A protein surface that mixes exposed aromatic and aliphatic side chains with charged ones poses a double problem: a binder has to cover the greasy parts without leaving polar groups cut off from both water and hydrogen-bond partners. The ribosomal silencing factor RsfS from Actinomycetota presented such a site to an antibody Fv. All structures and binding effects described here were predicted by computation, and none was measured.

The target sequence was: MEAQEIVEIAAQAAAEKLATDISIIDVSSIFVITDYFMICSGQTGRQVQTIAENIEDKLRELKVRKIGLEGDKEKSWILLDFGAVIVHIFTQEQRNFYQLEKLWSDAPRRTWETG

The starting antibody was: VH: EVQLQQSGPELVQPGASVKISCKTSGYFISMNAMHWVKQSHGKSLEWIGGIFPAFNYTSYKQSFKDKATLTVDKSSSTAYMELNSLTSEDSAVYYCATGLFEYWGQGTLVTVSA VL: DILLTQSPAILSVSPGERVSFSCRASQSVSNHLHWFQQRINGSPRLLIEYVSKSVSGIPSRFSGSGSGTDFTLTINSVESEDIADYYCQQFLKMLVTFGSGTKLEIK

A model of the two together, with the target as the first chain:
């Protein structure tokens, strides 16, 4: 499955669980280890966990399995590594604090629009 | 509160190696990056490189590719820089800084004695 | 590689005066230009990010302007605590360069 298909499925799965500010960043021309980052927000650690689980479930149904998982104990941040796509799910507070998107400010990006 | 605490001063002989630590608190380095910066006495700041622990990726200034090795220990939230084959040109203060350079360590003086 | 040249190397002004620091890039850095202060025996401190964006906790007397290759940091009314070295920095495409620095002295 192509990286663009994986990231779009992940974005749709995040939207299904009411993730907000879903951003897709194309790093394929500047970073060697992955093609896309997807970054989104949940309101609580519980929602962050639910978003992560739905993304993983939807991709697993299509035979795409994660190869890495990171996160904190409070679930204020979860990272899902699918190889060609890396997903970051934050509470809004943690997203604002780390500003991960600024590190990739020179890469093409788009906001995922639901509906 | 974010704090970056670096290891203490080092006095080393030419040809040796040194490993400097940068322990973070209030900041999970796996979520972002850690940079290292050199400042020789009376001179400007020189970027050495940066490491992104979540991706096991390191970017170096070309002149430091064979001099410095950046690593992290995620469980202790500690970044490391190892400098090899030391010469007097390596005598400097070395800083760690967070991925957006908002927080800096206190600096570590490395002195390479004759 | 991008070279950042700061001028002059030393600025000497009286308290309350307006002072401006120049930073010139060897090629365009767009808006990815940042400013740092370093007091004697201190670590660098971020003053201004992305040319002109204020950083929390930094006095409003500090401001930045410019674009492309020509950038300016300004202190509207210099105070004695502003005695320091000042550096511009570019951070684009995972590569970082610092400028040559300007020392501010207060008469």
């Amino acid at each position: 499955m192509e990286a663009q298909e994986i990231v779009e499925i992940a974005a749709q799965a995040a939207a299904e669980k009411l993730a907000t500010d879903i951003s897709i960043i194309d790093v394929s021309s500047i970073f060697v280890i992955t093609d896309y980052f997807m970054i989104c927000s949940g309101q609580t650690g519980r929602q962050v966990q639910t978003i992560a689980e739905n993304i993983e479930d939807k991709l697993r149904e299509l035979k795409v399995r994660k190869i890495g998982l990171e996160g904190d104990k409070e679930k204020s941040w979860i990272l899902l590594d699918f190889g060609a796509v890396i997903v970051h799910i934050f509470t809004q507070e943690q997203r604002n604090f780390y500003q991960l998107e600024k590190l990739w400010s020179d890469a093409p990006r788009r906001t995922w629009e639901t509906g | 509160e974010v704090q970056l605490q670096q290891s203490g001063p080092e006095l080393v002989q030419p040809g040796a190696s040194v490993k400097i630590s940068c322990k973070t608190s209030g900041y999970f380095i796996s979520m972002n990056a850690m940079h290292w910066v050199k400042q020789s006495h009376g001179k400007s700041l020189e970027w050495i490189g940066g490491i992104f622990p979540a991706f096991n990726y390191t970017s170096y200034k070309q002149s430091f590719k064979d001099k410095a090795t950046l690593t992290v220990d995620k469980s202790s939230s500690t970044a490391y820089m190892e400098l090899n084959s030391l010469t007097s040109e390596d005598s400097a203060v070395y800083y760690c800084a967070t991925g957006l350079f908002e927080y800096w360590g206190q600096g570590t003086l490395v002195t390479v004695s004759a | 590689d991008i070279l950042l040249t700061q001028s002059p190397a030393i600025l000497s002004v009286s308290p309350g005066e307006r002072v401006s620091f120049s930073c010139r890039a060897s090629q365009s850095v767009s808006n990815h230009l940042h400013w740092f202060q370093q007091r004697i025996n201190g670590s660098p401190r971020l003053l201004i990010e992305y040319v002109s964006k204020s950083v929390s906790g930094i006095p409003s007397r500090f401001s930045g302007s410019g674009s492309g290759t020509d950038f300016t940091l300004t202190i509207n009314s210099v105070e004695s605590e502003d005695i320091a070295d000042y550096y511009c920095q570019q951070f684009l495409k995972m590569l970082v360069t610092f400028g040559s620095g300007t020392k501010l002295e207060i008469k």

Numbering is sequential along each chain. Antibody residues are labelled VH or VL, and unlabelled residues belong to RsfS. Each candidate was made from, and compared with, the parent sequence, meaning the best design up to that point.

## Candidate 1: VH 26

The replacement of VH glycine 26 to isoleucine altered a CDR-H1 residue that only grazed Phe97. It was predicted to be deleterious and was dropped. The isoleucine's backbone formed a hydrogen bond to Tyr98, but VH Phe52 lost Leu103. A branched residue may have restricted the loop's shape.

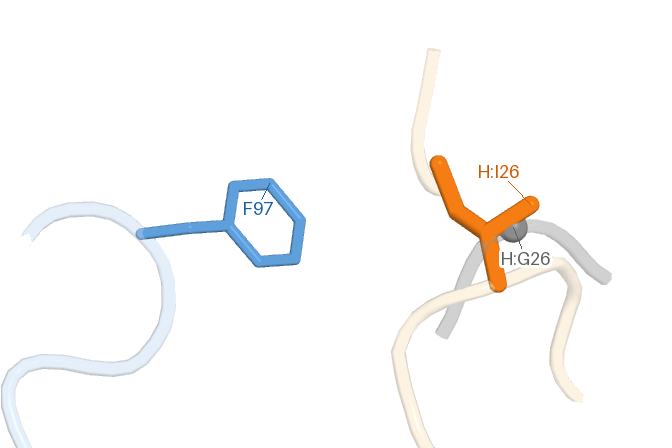
VH glycine 26 to isoleucine beside Phe97, with the old residue in gray, the new one in orange and the target in blue. The close-ups each come from a single predicted structure, whose polar contacts are dashed; the discussion ignores those that don't recur across predictions.

## Candidate 2: VH 100

In CDR-H3, VH leucine 100 to glutamine changed a side chain resting on Lys102 and Leu103. Predicted affinity fell. Glutamine kept both contacts and hydrogen-bonded to the Gln99 backbone, while VL Phe91 left Leu103. The new bond probably did not repay the cost of removing an amide from water.

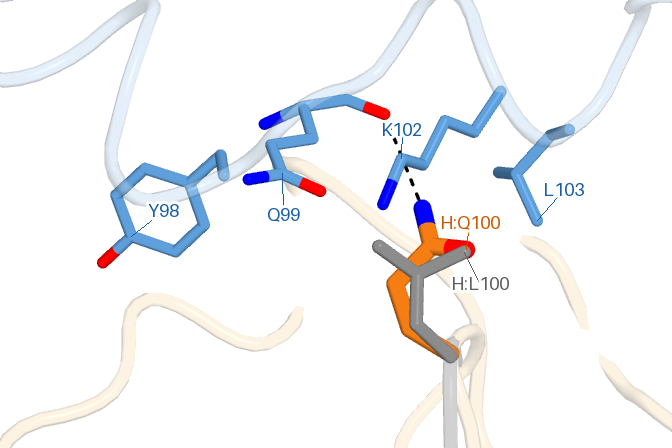
VH leucine 100 to glutamine, with Tyr98, Gln99, Lys102 and Leu103.

## Candidate 3: VH 27

VH tyrosine 27 to leucine exchanged a ring that lay against Phe97 and Tyr98. The candidate came out behind in the prediction. Leucine touched the same pair, although VH Phe52 lost Leu103. These two aromatic residues may have been better matched by another ring.

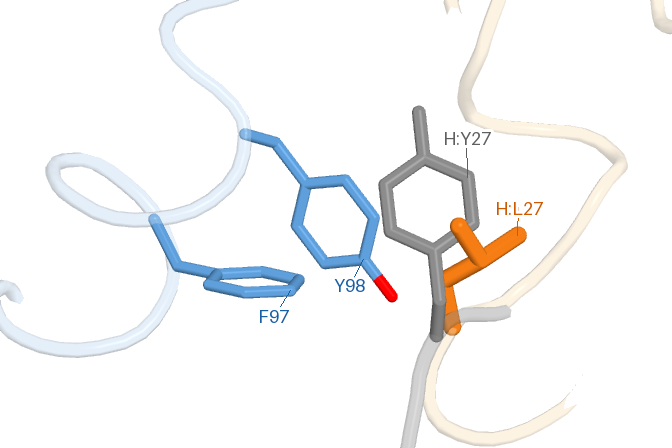
VH tyrosine 27 to leucine, with Phe97 and Tyr98.

## Candidate 4: VH 27 and 100

VH tyrosine 27 to proline was paired with VH leucine 100 to phenylalanine. The tyrosine had contacted Phe97 and Tyr98, the leucine Lys102 and Leu103. The pair was predicted to be severely damaging. No reliable binding arrangement emerged, so contacts could not explain the loss or assign it to either replacement.

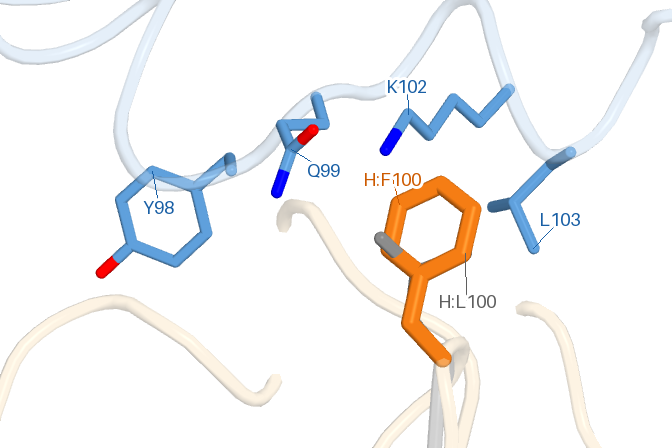
VH leucine 100 to phenylalanine, superimposed on the parent's pose near Tyr98, Gln99, Lys102 and Leu103.

## Candidate 5: VH 102

VH glutamate 102 to aspartate shortened a CDR-H3 acid that brushed Gln99. This was predicted to be neutral, and the parent sequence stayed. Aspartate made no lasting target contact, suggesting that the longer acid had contributed little.

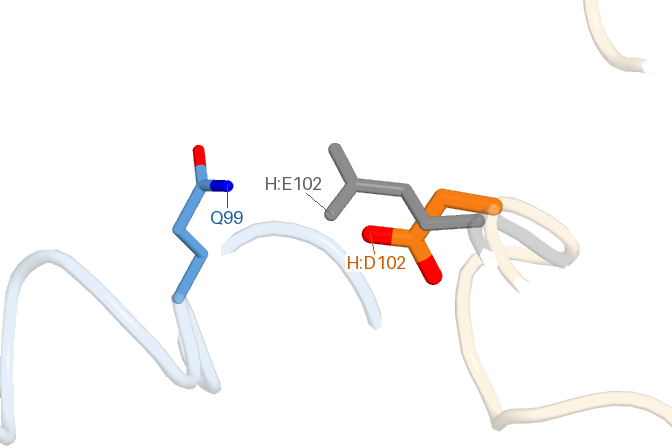
VH glutamate 102 to aspartate, near Gln99.

## Candidate 6: VH 100 and VL 92

VH leucine 100 to phenylalanine came with VL leucine 92 to aspartate in CDR-L3. The first leucine had met Lys102 and Leu103, the second Asp106. Predicted affinity fell. Phenylalanine kept its partners and added Gln99, while the new aspartate sat close to Asp106. Repulsion between the acids was a plausible cause, though neither replacement was tested alone.

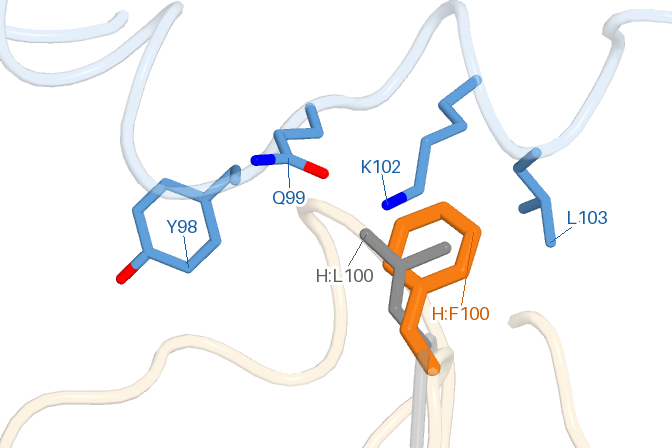
VH leucine 100 to phenylalanine, with Tyr98, Gln99, Lys102 and Leu103.

## Candidate 7: VH 32

VH asparagine 32 to tyrosine changed a CDR-H1 residue that hydrogen-bonded to the Tyr98 backbone and touched Leu103. It was predicted to be beneficial, and this became the parent sequence. The ring reached the target's Phe31, Leu100, Leu103 and Trp104, and VH Ser30 gained a hydrogen bond to Glu70. Covering this hydrophobic cluster probably outweighed the loss of the backbone bond and of some aromatic contacts elsewhere.

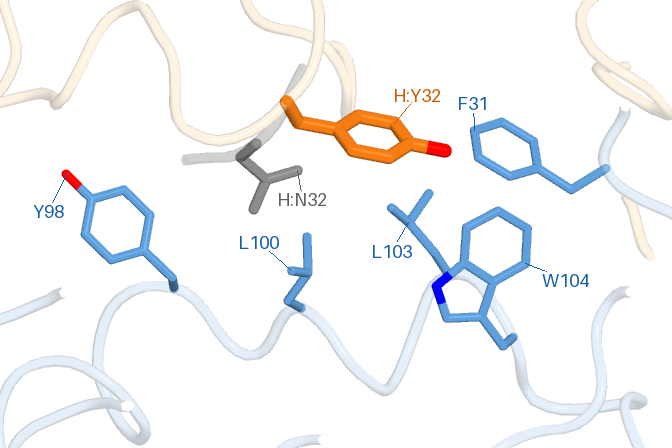
VH asparagine 32 to tyrosine, among target Phe31, Tyr98, Leu100, Leu103 and Trp104.

## Candidate 8: VH 27 and VL 30

VH tyrosine 27 to leucine was combined with VL serine 30 to proline in CDR-L1. The tyrosine had leaned on Tyr98, and the serine had hydrogen-bonded to Asp106. The candidate came out far behind in the prediction. Leucine scarcely reached Tyr98, proline had no stable partner, and the antibody shifted, with VH Tyr32 losing target Leu100 and Trp104. Weakening two separate anchors may have allowed the movement.

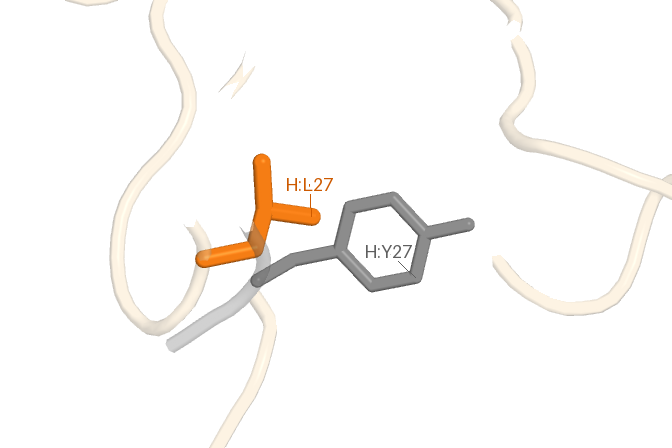
VH tyrosine 27 to leucine, with the parent overlaid on the new pose and no target residue near enough to draw.

## Candidate 9: VL 94

VL methionine 94 to glutamine altered a CDR-L3 residue then lying on Phe31, Val32 and Ile33. Predicted affinity fell sharply. In a shifted pose, glutamine hydrogen-bonded to the Leu103 backbone and touched Trp104, which VH Tyr32 lost. The amide was presumably a poor partner for the nonpolar loop that methionine had covered.

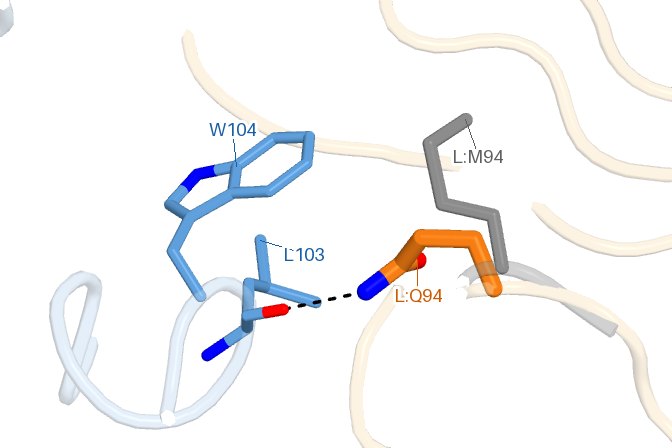
VL methionine 94 to glutamine near Leu103 and Trp104, with the parent overlaid on the new pose.

## Candidate 10: VH 31 and 55

VH methionine 31 to leucine accompanied VH phenylalanine 55 to isoleucine. The methionine, in CDR-H1, had contacted Trp77, Phe90 and Tyr98, and the phenylalanine, in CDR-H2, had covered Ile33, Leu79, Asp81 and Ile86. Together they were predicted to be deleterious. Leucine added target Leu100, isoleucine settled on Phe31, Phe37 and Ile86, and neighboring rings changed partners. The contacts did not reveal which replacement was costly.

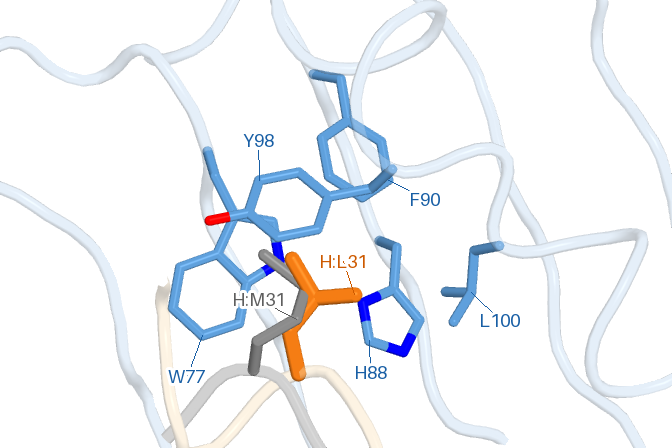
VH methionine 31 to leucine, with target Trp77, His88, Phe90, Tyr98 and Leu100.

## Candidate 11: VH 33

VH alanine 33 to glutamine lengthened a CDR-H1 residue with no persistent target contact. Predicted affinity rose, and the replacement was kept. Glutamine itself only skimmed Leu103, but VH Tyr32 gave up Trp104 and hydrogen-bonded to the target backbone at Tyr98, Gln99 and Leu100. The benefit may therefore have been indirect, arising from how the neighboring tyrosine was seated.

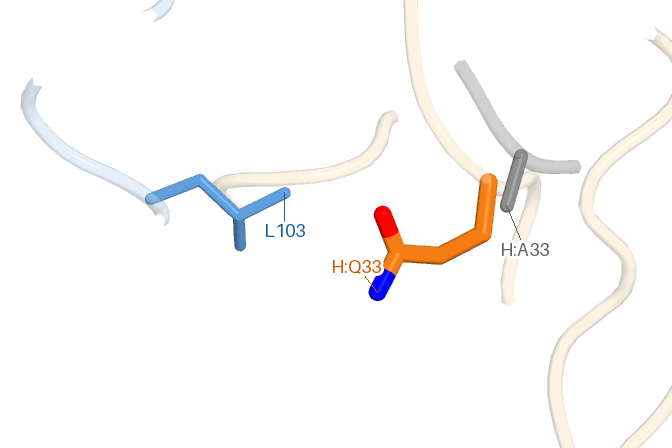
VH alanine 33 to glutamine, beside Leu103.

## Candidate 12: VH 54

In CDR-H2, VH alanine 54 to tyrosine enlarged a residue at the fringe of Glu70 and Leu79. It was predicted to be tolerated, without a clear gain, and was not kept. Tyrosine lay against Glu70, Leu79 and Asp81 and hydrogen-bonded to Asp81, while VH Ser30 lost its packing with Glu70. Partly shielding two acids from water may have cancelled the value of the added contacts.

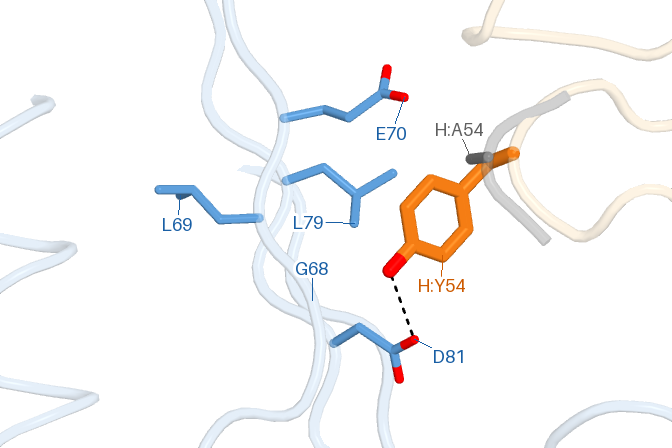
VH alanine 54 to tyrosine, with Gly68, Leu69, Glu70, Leu79 and Asp81.

## Candidate 13: VH 102 and VL 32

VH glutamate 102 to aspartate was joined by VL histidine 32 to asparagine in CDR-L1. The glutamate had no regular target partner, and the histidine had rested on Asp106. The pair came out ahead in the prediction, and both entered the parent sequence. Asparagine added a hydrogen bond to Asp106, while the new aspartate stayed clear of the target. That bond was the likelier cause, since the VH replacement alone had been neutral, albeit in an earlier parent.

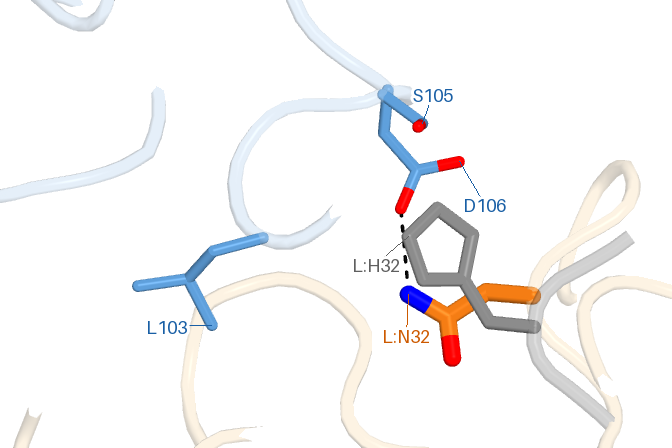
VL histidine 32 to asparagine, with Leu103, Ser105 and Asp106.

## Candidate 14: VH 33 and 54

VH glutamine 33 to isoleucine was paired with VH alanine 54 to glycine. The glutamine by now sat against Leu103, and the alanine lightly touched Glu70 and Leu79. The combination was predicted to be strongly deleterious. Isoleucine retained Leu103 and glycine grazed only Glu70, but packing was lost between VL Asn32 and Asp106 and between VL Glu49 and Lys102. Either replacement might have disturbed how VL met the target.

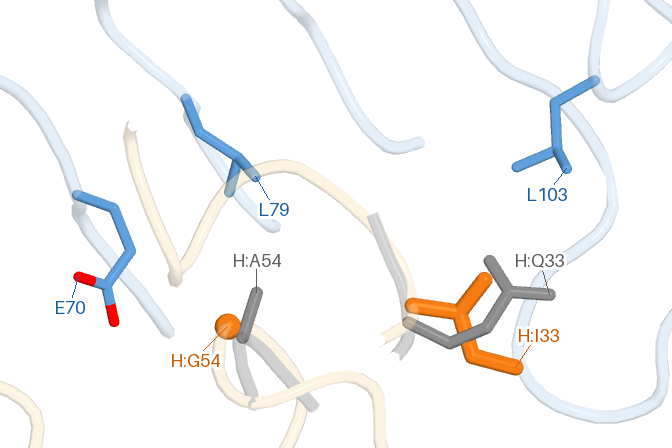
VH glutamine 33 to isoleucine and VH alanine 54 to glycine, with Glu70, Leu79 and Leu103.

## Candidate 15: VH 30 and 33

VH serine 30 to glycine and VH glutamine 33 to serine shortened residues touching Glu70 and Leu103, respectively. Predicted affinity fell steeply. Neither new residue held a target contact, VH Phe28 lost its packing with Asp72 and Tyr98, and VH Tyr32 lost its bond to Gln99. Together the replacements probably loosened CDR-H1.

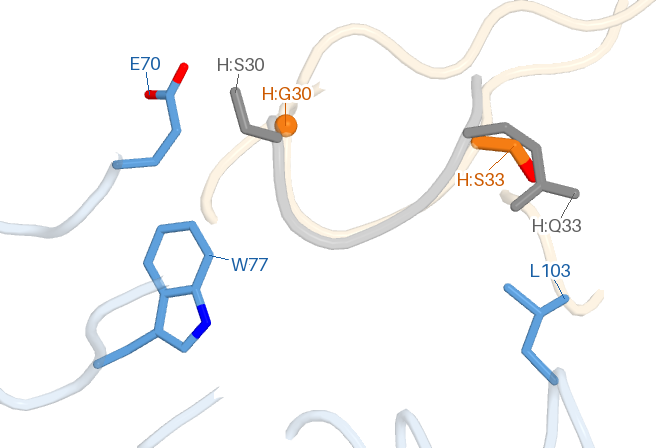
VH serine 30 to glycine and VH glutamine 33 to serine, with Glu70, Trp77 and Leu103.

## Candidate 16: VH 26

VH glycine 26 to valine added a side chain where there had been slight contact with Phe97 and Tyr98. It was predicted to be highly damaging. Valine did not engage the target, VH Tyr27 lost Tyr98, and VH Tyr32 lost its bonds to the Tyr98 and Gln99 backbone. As with isoleucine, branching here may have distorted the loop.

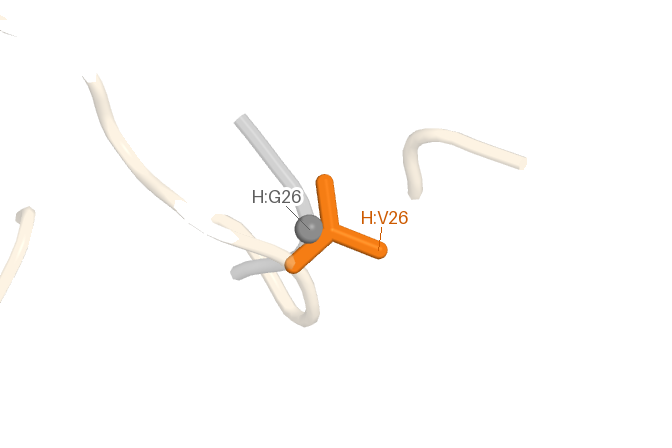
VH glycine 26 to valine, with no target residue near enough to draw.

## Candidate 17: VH 33

VH glutamine 33 to glutamate put a charge on the side chain next to Leu103. This candidate came out far behind in the prediction. Glutamate hardly reached Leu103, and VL Asn32 and VL Glu49 lost their packing with Asp106 and Lys102. Because the two side chains have nearly the same shape, charge beside a hydrophobic residue was the likely problem.

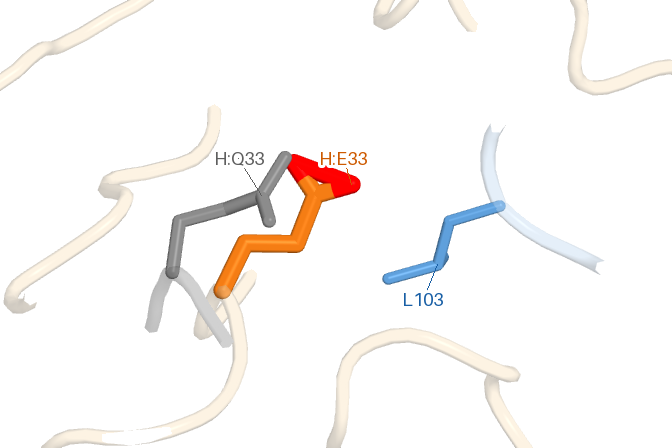
VH glutamine 33 to glutamate, beside Leu103.

## Candidate 18: VH 31

VH methionine 31 to valine changed the residue set against Trp77, Phe90 and Tyr98. It was predicted to be advantageous and was kept. Valine preserved those contacts and added target Leu100, while VH Phe28 reached Gln94 and VH Ser30 reached Trp77. Leucine had also reached target Leu100 in a losing pair, so valine's compactness may have mattered too, letting the loop settle closer.

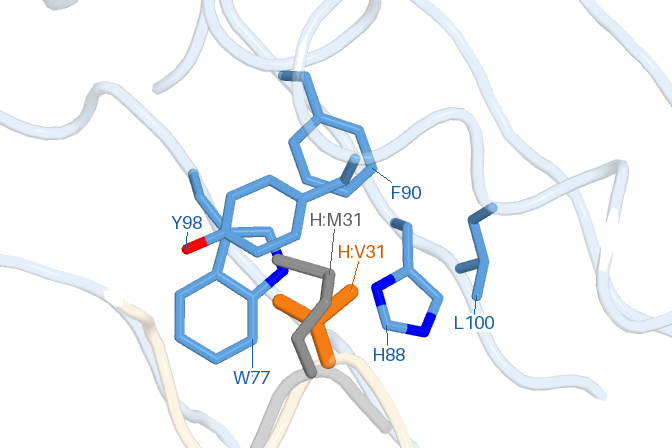
VH methionine 31 to valine, with target Trp77, His88, Phe90, Tyr98 and Leu100.

## What the predictions favored

Candidate 18 was the best design overall, with predicted affinity far above that of the start. It carried VH Val31, VH Tyr32, VH Gln33, VH Asp102 and VL Asn32.

Its sequence was: VH: EVQLQQSGPELVQPGASVKISCKTSGYFISVYQMHWVKQSHGKSLEWIGGIFPAFNYTSYKQSFKDKATLTVDKSSSTAYMELNSLTSEDSAVYYCATGLFDYWGQGTLVTVSA VL: DILLTQSPAILSVSPGERVSFSCRASQSVSNNLHWFQQRINGSPRLLIEYVSKSVSGIPSRFSGSGSGTDFTLTINSVESEDIADYYCQQFLKMLVTFGSGTKLEIK

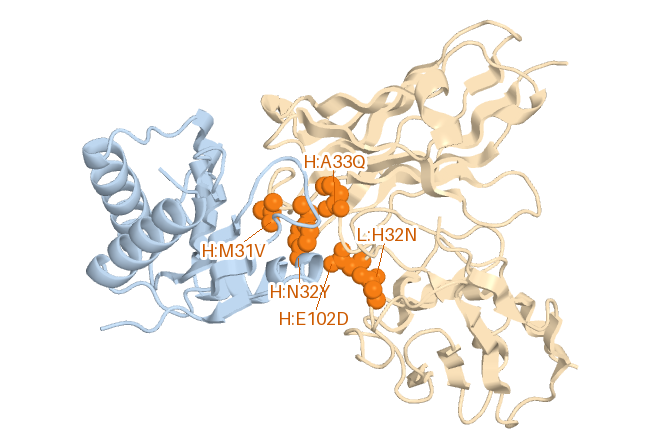
The final complex, with RsfS in pale blue, the antibody in pale orange and side chains that differ from the start as orange spheres.

CDR-H1 carried much of the modelled interface. The predictions favored a compact hydrophobic residue at VH 31 against Trp77, Phe90 and Tyr98, a tyrosine at VH 32 that both covered nonpolar surface and bonded to the target backbone, and an uncharged glutamine at VH 33 beside Leu103. Glycine at VH 26 and tyrosine at VH 27 were preferred to the alternatives tried.

Around this core, the predictions favored leucine at VH 100, methionine at VL 94 and, probably, a small neutral hydrogen-bond donor at VL 32 facing Asp106. Aromatic residues at VH 52, 55 and 57 covered the region around Phe31, and salt bridges joined VH Lys74 to Glu70 and VL Glu49 to Lys102, although none of these was tested individually.

The predictions argued against branched residues at VH 26, a negative charge at VH 33, polar amides at VH 100 or VL 94 and, less certainly, an acid facing Asp106. Extra contacts or hydrogen bonds did not by themselves raise predicted affinity, so each had to be weighed against what the rest of the interface gave up.